# Designing a minibinder for a Brachybacterium cupin

The target is a cupin from Brachybacterium.

Target sequence: MVALTNVITLAIDRAREAADGHYTRHLVRTGPLQQTVIALREGVRLAEHESEVPATIYILYGAIRVDSAEPFVLESGYLHEMPAQRRSVEAISDTVLLLTAVPGPDSVEGEDSVHVLPPL

Starting minibinder: MSLSELESRVNWFDVHEMAGIFADMRRAGGIEGLSDEQLDNLEWLSRRYPRLAREFMREYRRAA

Predicted starting complex, target first:
């Protein structure tokens, strides 16, 4: 059981401490459904990305601007589907959002799943 | 498969999370500079997206 109000406060503090202004906490990561809390310090911009993964974002605190052919702002309390087209995101204030995603089956079977952490 | 193709199979924020961890590792001079939470997240991401993680590791080692 996770209290999102407690996660919001911690996530913002962690994003403010991070060199890139970006903090991520995976809340649900078993099975096909993922739910992830993401915090971005004001002014942080996530570069354009294109993804076929079905996903939504819900703004828990603050606001982001989504750049596209028709740019728009998502504020606290708004939910938006992440389209496949290339988008970039900028935090126009300190922001916390909830990502819900359903990544497809991928490289699990038939792939060498060797532990890939770097050598020490 | 190209890095672009590998990235398209990963949700947008997982790609940026992995990239950020590798950037922190480079800035800190190695894996010892990562927090326990970052190490756990990197391990999970690497199990979930092993091909993508190998490409990030290859790039990290090449750029030293």

All structures and outcomes described here were computed, and none has been confirmed by experiment.

## Helix 2 and the start of helix 4

The first trial, W12Y+D24T in the binder's helix 2, ranked higher than the starting design. W12 had rested against the target's L46, H49, M82, S88 and V89. Tyrosine kept most of that contact and added hydrogen bonds to the backbone of L46, A47 and V89, while position 24 made no lasting contact as either residue. The pocket looked like the likelier source of the gain, but the mutations were not tested separately. The pair became the template, the best design so far and the basis for the next trial.

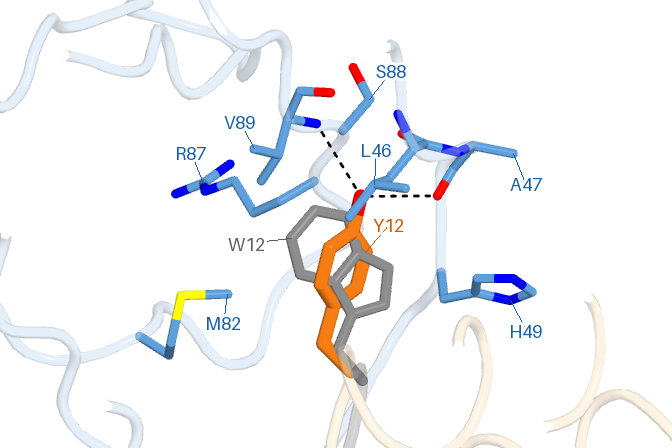
W12Y among the target's L46, A47, H49, M82 and V89, with the old side chain in gray, the new one in orange and target residues in blue. These views use one predicted model apiece and draw its polar contacts as dashes; the discussion ignores those that don't recur across predictions.

P50S, at the start of helix 4, was predicted to diminish binding sharply. The proline had only grazed the target's D106 and V114, yet with serine the binder could no longer be placed with confidence. Such light contacts did not explain so large a loss, and the template kept its proline.

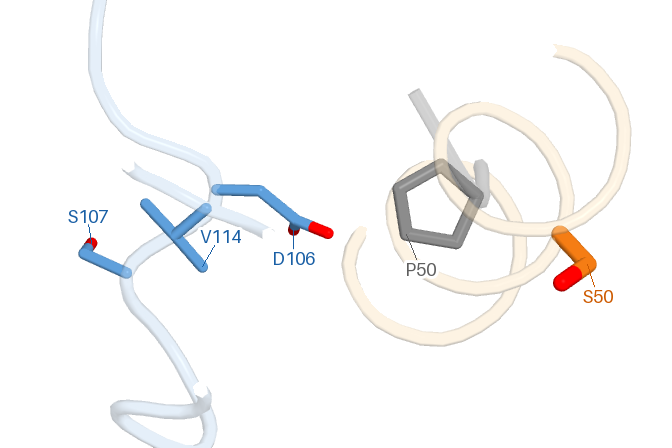
P50S beside the target's D106, S107 and V114.

Y12F ranked level with the template. Phenylalanine lacks tyrosine's hydroxyl, and the hydrogen bonds to the target's backbone disappeared, but the ring still lay against L46, H49, M82 and V89 and also met R87 and S88. Filling this pocket with an aromatic ring apparently mattered more than bonding to its edge. Y12 stayed.

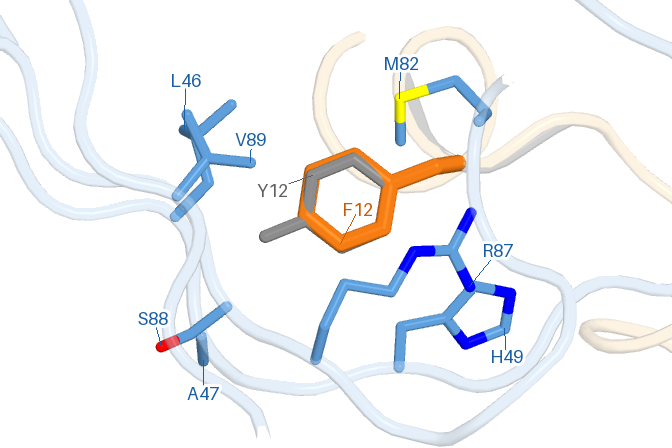
Y12F with the target's L46, H49, M82, R87, S88 and V89.

## Near the target's Y23, A47 and D106

E37K in helix 3 came out far behind in the prediction and was dropped. The glutamate had leaned against the target's Y23 and hydrogen-bonded to it, whereas the lysine variant had no reliable binding position. In the starting design E37 had also formed a salt bridge with the target's R14, so a positive charge may have been unwelcome here.

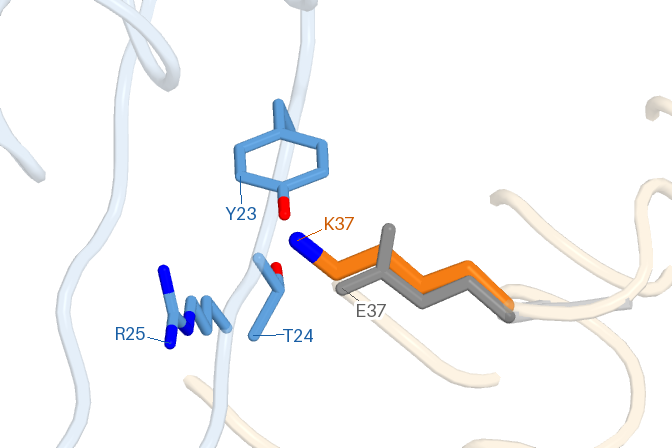
E37K, laid onto the earlier design's pose, near the target's Y23, T24 and R25.

Back in helix 2, H16M ranked worse than the template. Histidine had touched the target's L46, A47 and H49 and hydrogen-bonded to the backbone of A47. Methionine, whose side chain cannot donate such a bond, lay against H22, L40 and L46 instead. The binder's nearby Y12 also lost its bonds to L46 and V89. The new greasy contacts seemed a poor trade for a polar anchor, and the mutation was discarded.

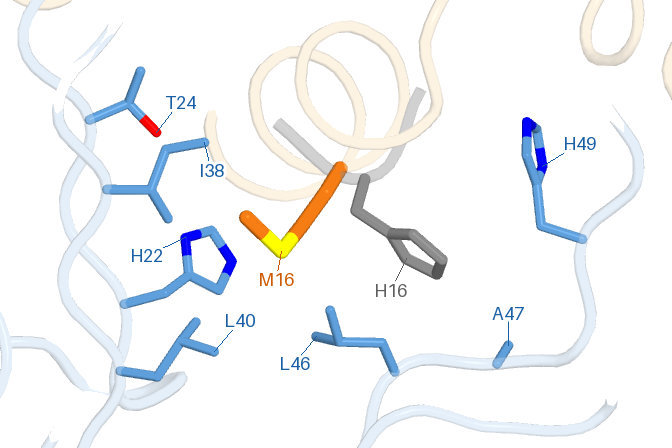
H16M among the target's H22, L40, L46, A47 and H49.

P50N brought a large predicted loss. As with serine, the slight contact with the target's D106 and V114 gave way to a complex too uncertain to interpret. With both polar replacements faring so badly, a structural role seemed plausible: proline restricts the backbone and may have set the turn into helix 4. P50 remained.

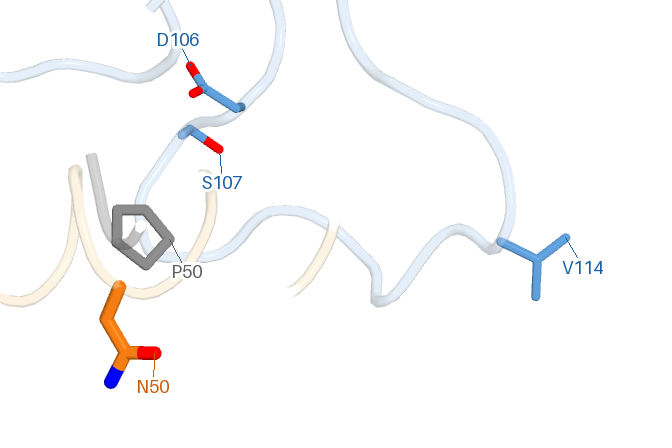
P50N next to the target's D106, S107 and V114.

H16N was predicted to boost binding and became the template. Asparagine gave up some of histidine's contact with the target's A47 and H49, but it still touched L46 and preserved the hydrogen bond to the A47 backbone that methionine had lost. The binder's Y12 now reached A47 too. A smaller donor may have held the anchor while leaving the neighboring ring more room.

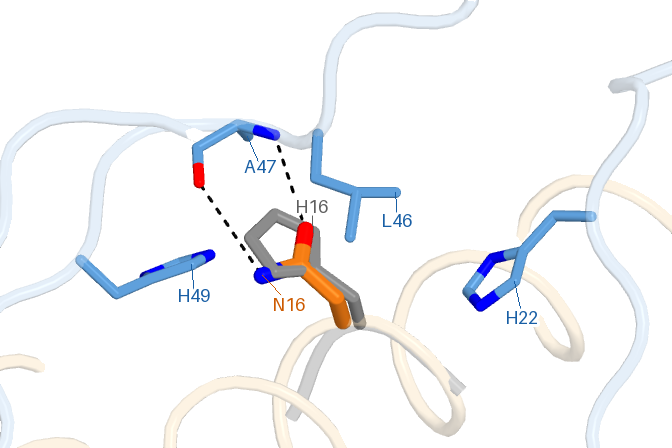
H16N with the target's H22, L46, A47 and H49.

## The end of helix 3

R47Y+Y49D, in helix 3 and the loop after it, ranked far lower and was not kept. The binder's R47 had rested on the target's V114, and its Y49 had brushed Q34 and E109. The variant yielded no trustworthy arrangement of the chains. Removing a positive charge and adding a negative one near the acidic E109 could have been unfavorable, though neither mutation could be blamed individually.

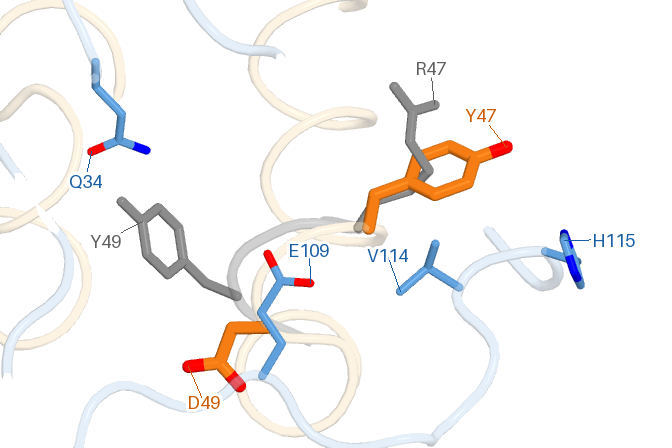
R47Y+Y49D, laid onto the earlier design's pose, near the target's Q34, E109, V114 and H115.

S46T in helix 3 came out ahead in the prediction and was carried forward. Serine had been just within reach of the target's L117, and threonine, larger by a methyl group, made no consistent contact. Other interactions fell away, including the hydrogen bond from the binder's W44 to the backbone of the target's R29. The contacts offered no explanation for this gain.

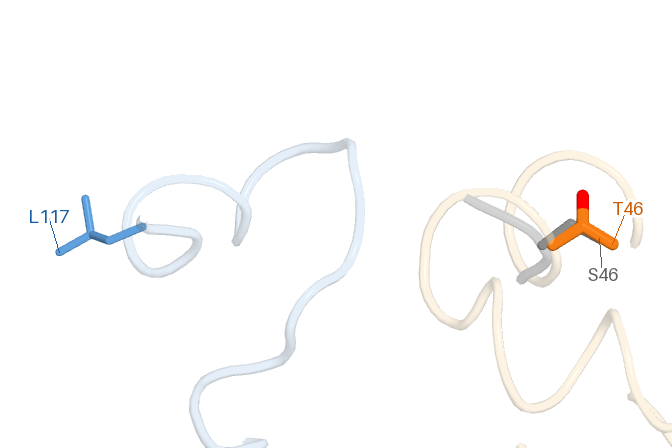
S46T beside the target's L117.

One position earlier, L45F left predicted binding about unchanged. Neither leucine nor phenylalanine engaged the target consistently. Nearby contacts shifted, with the binder's N41 trading a hydrogen bond to the target's T24 backbone for one to R29. The larger ring seemed to be tolerated without adding anything, so the template kept L45.

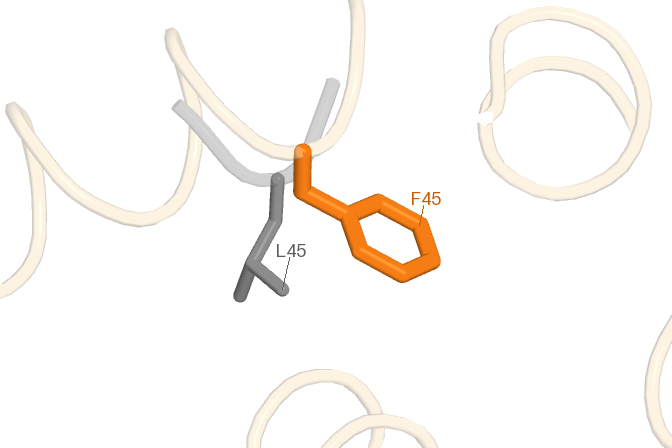
L45F, with no target residue close enough to be drawn.

## The target's strands and the loops around them

V10S+E17Q was a large predicted loss and was set aside. Position 10, in the loop before helix 2, kept its hydrogen bond to the target's S51, which ran through the binder's backbone. In helix 2, E17 had touched the target's T24 and H26 and hydrogen-bonded to H26, but glutamine retained only T24. The binder's D14 picked up a bond to H26 instead. Losing the glutamate's interaction was a plausible cause, although removing the valine may also have contributed.

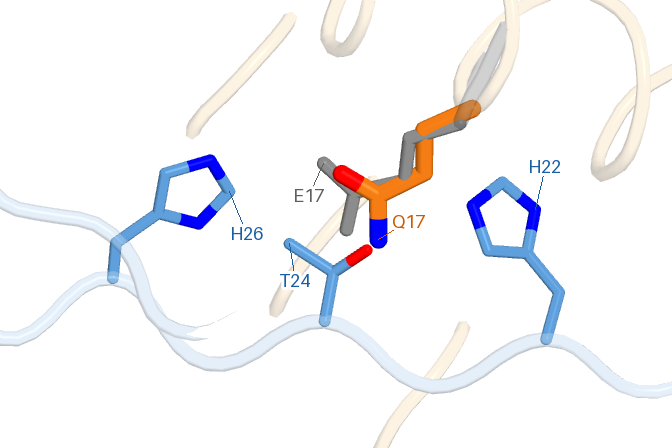
E17Q with the target's H22, T24 and H26.

Y49H, in the loop between helices 3 and 4, ranked better and became the template. Tyrosine had been hydrogen-bonded to the target's Q34, while histidine merely skimmed S107. Elsewhere, the binder's D14 took up a bond with Q34 and its R9 gained a salt bridge with the target's D106, though its D40 lost one with R29. The benefit may therefore have been indirect, with the smaller ring letting other residues settle against the target.

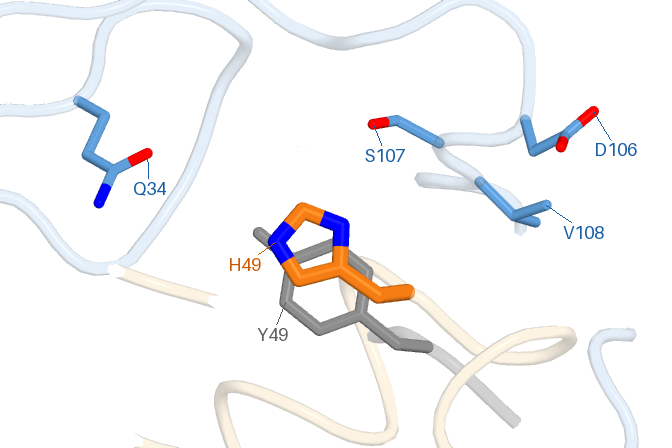
The binder's Y49H near the target's Q34, D106, S107 and V108.

F13A in helix 2 was predicted to diminish binding severely. The phenylalanine had sat in a hydrophobic pocket formed by the target's I38, L46, I57, M82, L97 and L99. With alanine, no dependable complex emerged. A lone methyl group would leave that pocket largely empty, which suggested that F13 was a central anchor. It stayed in the template.

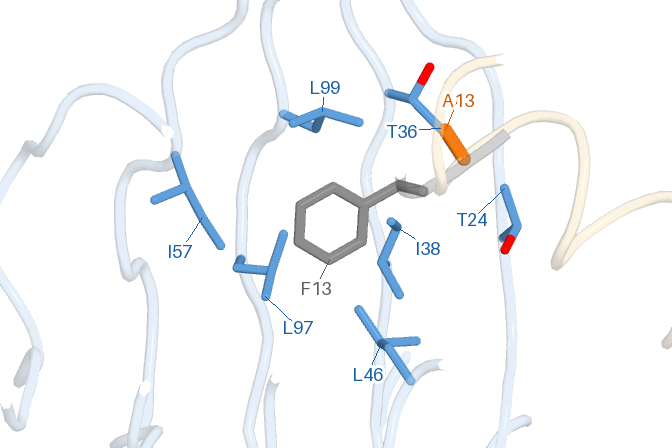
F13A among the target's I38, L46, I57, L97 and L99.

Farther along helix 2, R27L came out even in the prediction. Arginine had made only glancing contact with the target's A19, and leucine had no regular partner. Changes elsewhere, such as a new hydrogen bond from the binder's H49 to the target's S107, made no net difference. The position appeared peripheral, and R27 was retained.

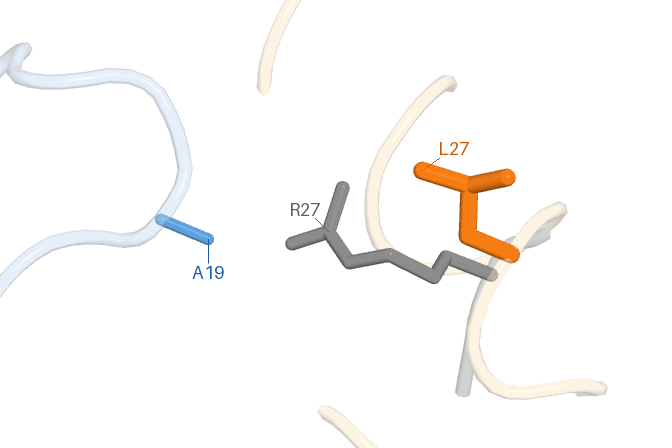
R27L beside the target's A19.

## Helices 1 and 2

R9K in helix 1 ranked about the same as the template and was not adopted. Arginine had lain against the target's P105 and D106, forming a salt bridge with D106. Lysine still touched D106 but made its salt bridge with the target's E52. With acidic partners on both loops, either positive side chain seemed able to serve.

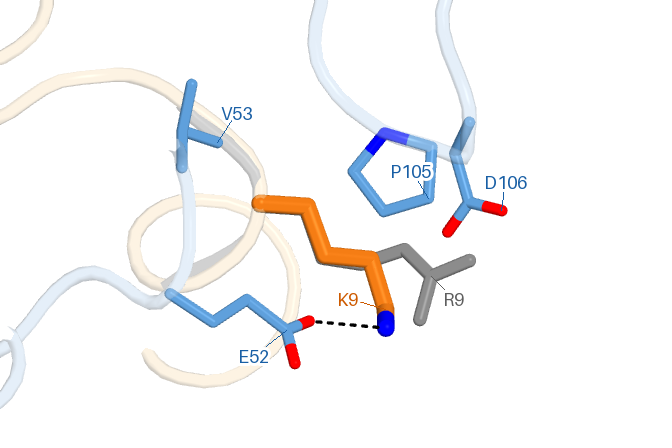
R9K with the target's E52, V53, P105 and D106.

E17H ranked lower, so the glutamate stayed. Like glutamine before it, histidine kept the contact with the target's T24 and lost the hydrogen bond to H26. The binder's E37 also lost its bond to the target's Y23. This time position 17 had changed alone, which strengthened the inference that a carboxylate was the preferred partner for H26.

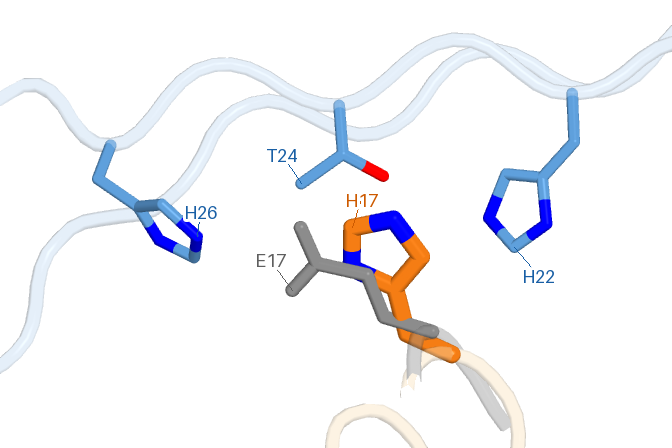
E17H next to the target's H22, T24 and H26.

Y12W+N16H, which restored the starting residues at both positions, came out behind in the prediction. Tryptophan still met the target's H49, M82, S88 and V89, but it lost contact with L46, A47 and R87 along with tyrosine's bonds to the backbone. Histidine kept the bond to the A47 backbone but lacked the one N16 was by then making to the target's H49. The bulkier pair probably fitted this corner less well, and the template kept Y12 and N16.

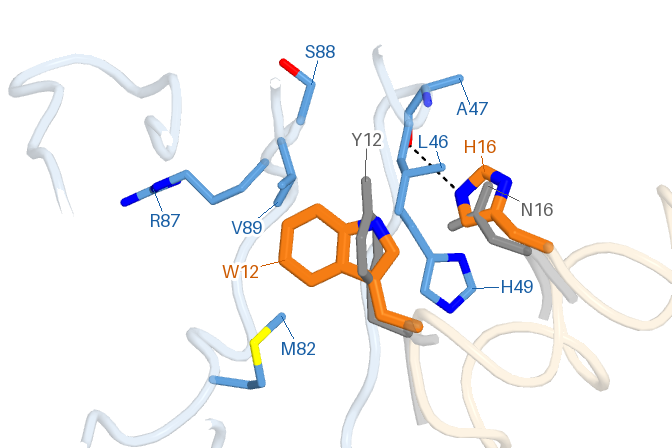
Y12W+N16H among the target's L46, A47, H49, M82, S88 and V89.

E7I in helix 1 produced neither a predicted gain nor a loss to speak of. Glutamate had sat at the fringe of the target's H49 and E50, and isoleucine made firmer contact with H49. A little extra hydrophobic contact at this edge apparently counted for little, and the mutation was not kept.

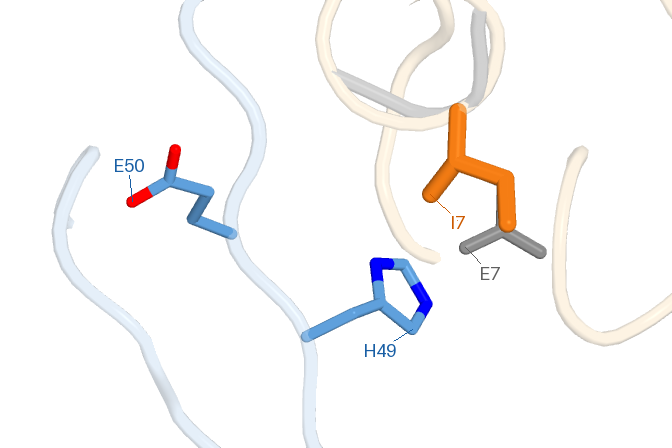
E7I beside the target's H49 and E50.

## The whole interface

The best design overall carried W12Y+H16N+D24T+S46T+Y49H. It ranked far higher than the starting design, and its interface was predicted with confidence.

Final minibinder: MSLSELESRVNYFDVNEMAGIFATMRRAGGIEGLSDEQLDNLEWLTRRHPRLAREFMREYRRAA

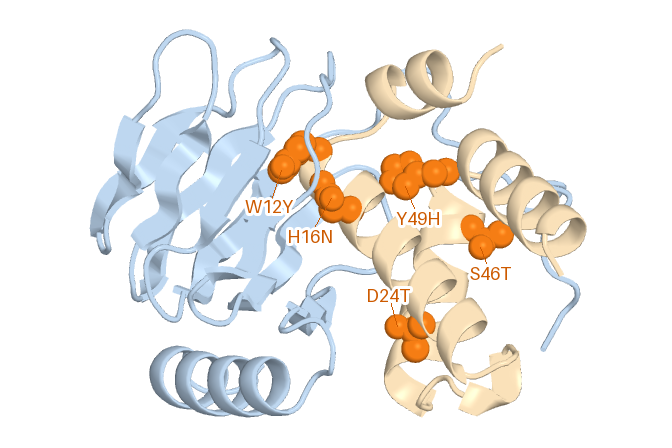
The final complex, with the target in pale blue, the binder in pale orange and the side chains that differ from the start as orange spheres.

The predictions favored a binder anchored by neighboring aromatic residues in helix 2. Position 13 needed a large hydrophobic side chain, here phenylalanine, for the pocket around the target's I38, I57, L97 and L99. Position 12 did equally well with tyrosine or phenylalanine against the target's L46, H49, M82 and V89, while tryptophan belonged to the lower-ranked design in both comparisons.

Around those anchors, the predictions preferred a compact hydrogen-bond donor, asparagine, at position 16 for the target's A47 backbone, and glutamates at 17 and 37 for the target's H26 and Y23. Arginine or lysine at position 9 suited the target's acidic loops. Threonine at 46, histidine at 49 and proline at 50 were also favored, for reasons their own contacts did not reveal. Binder positions 7, 27 and 45 tolerated the substitutions tried.

The predictions argued against shrinking F13 to alanine, putting methionine at 16 or histidine at 17, reversing the charge at 37, and replacing P50 with a small polar residue. They also disfavored the combinations V10S+E17Q and R47Y+Y49D.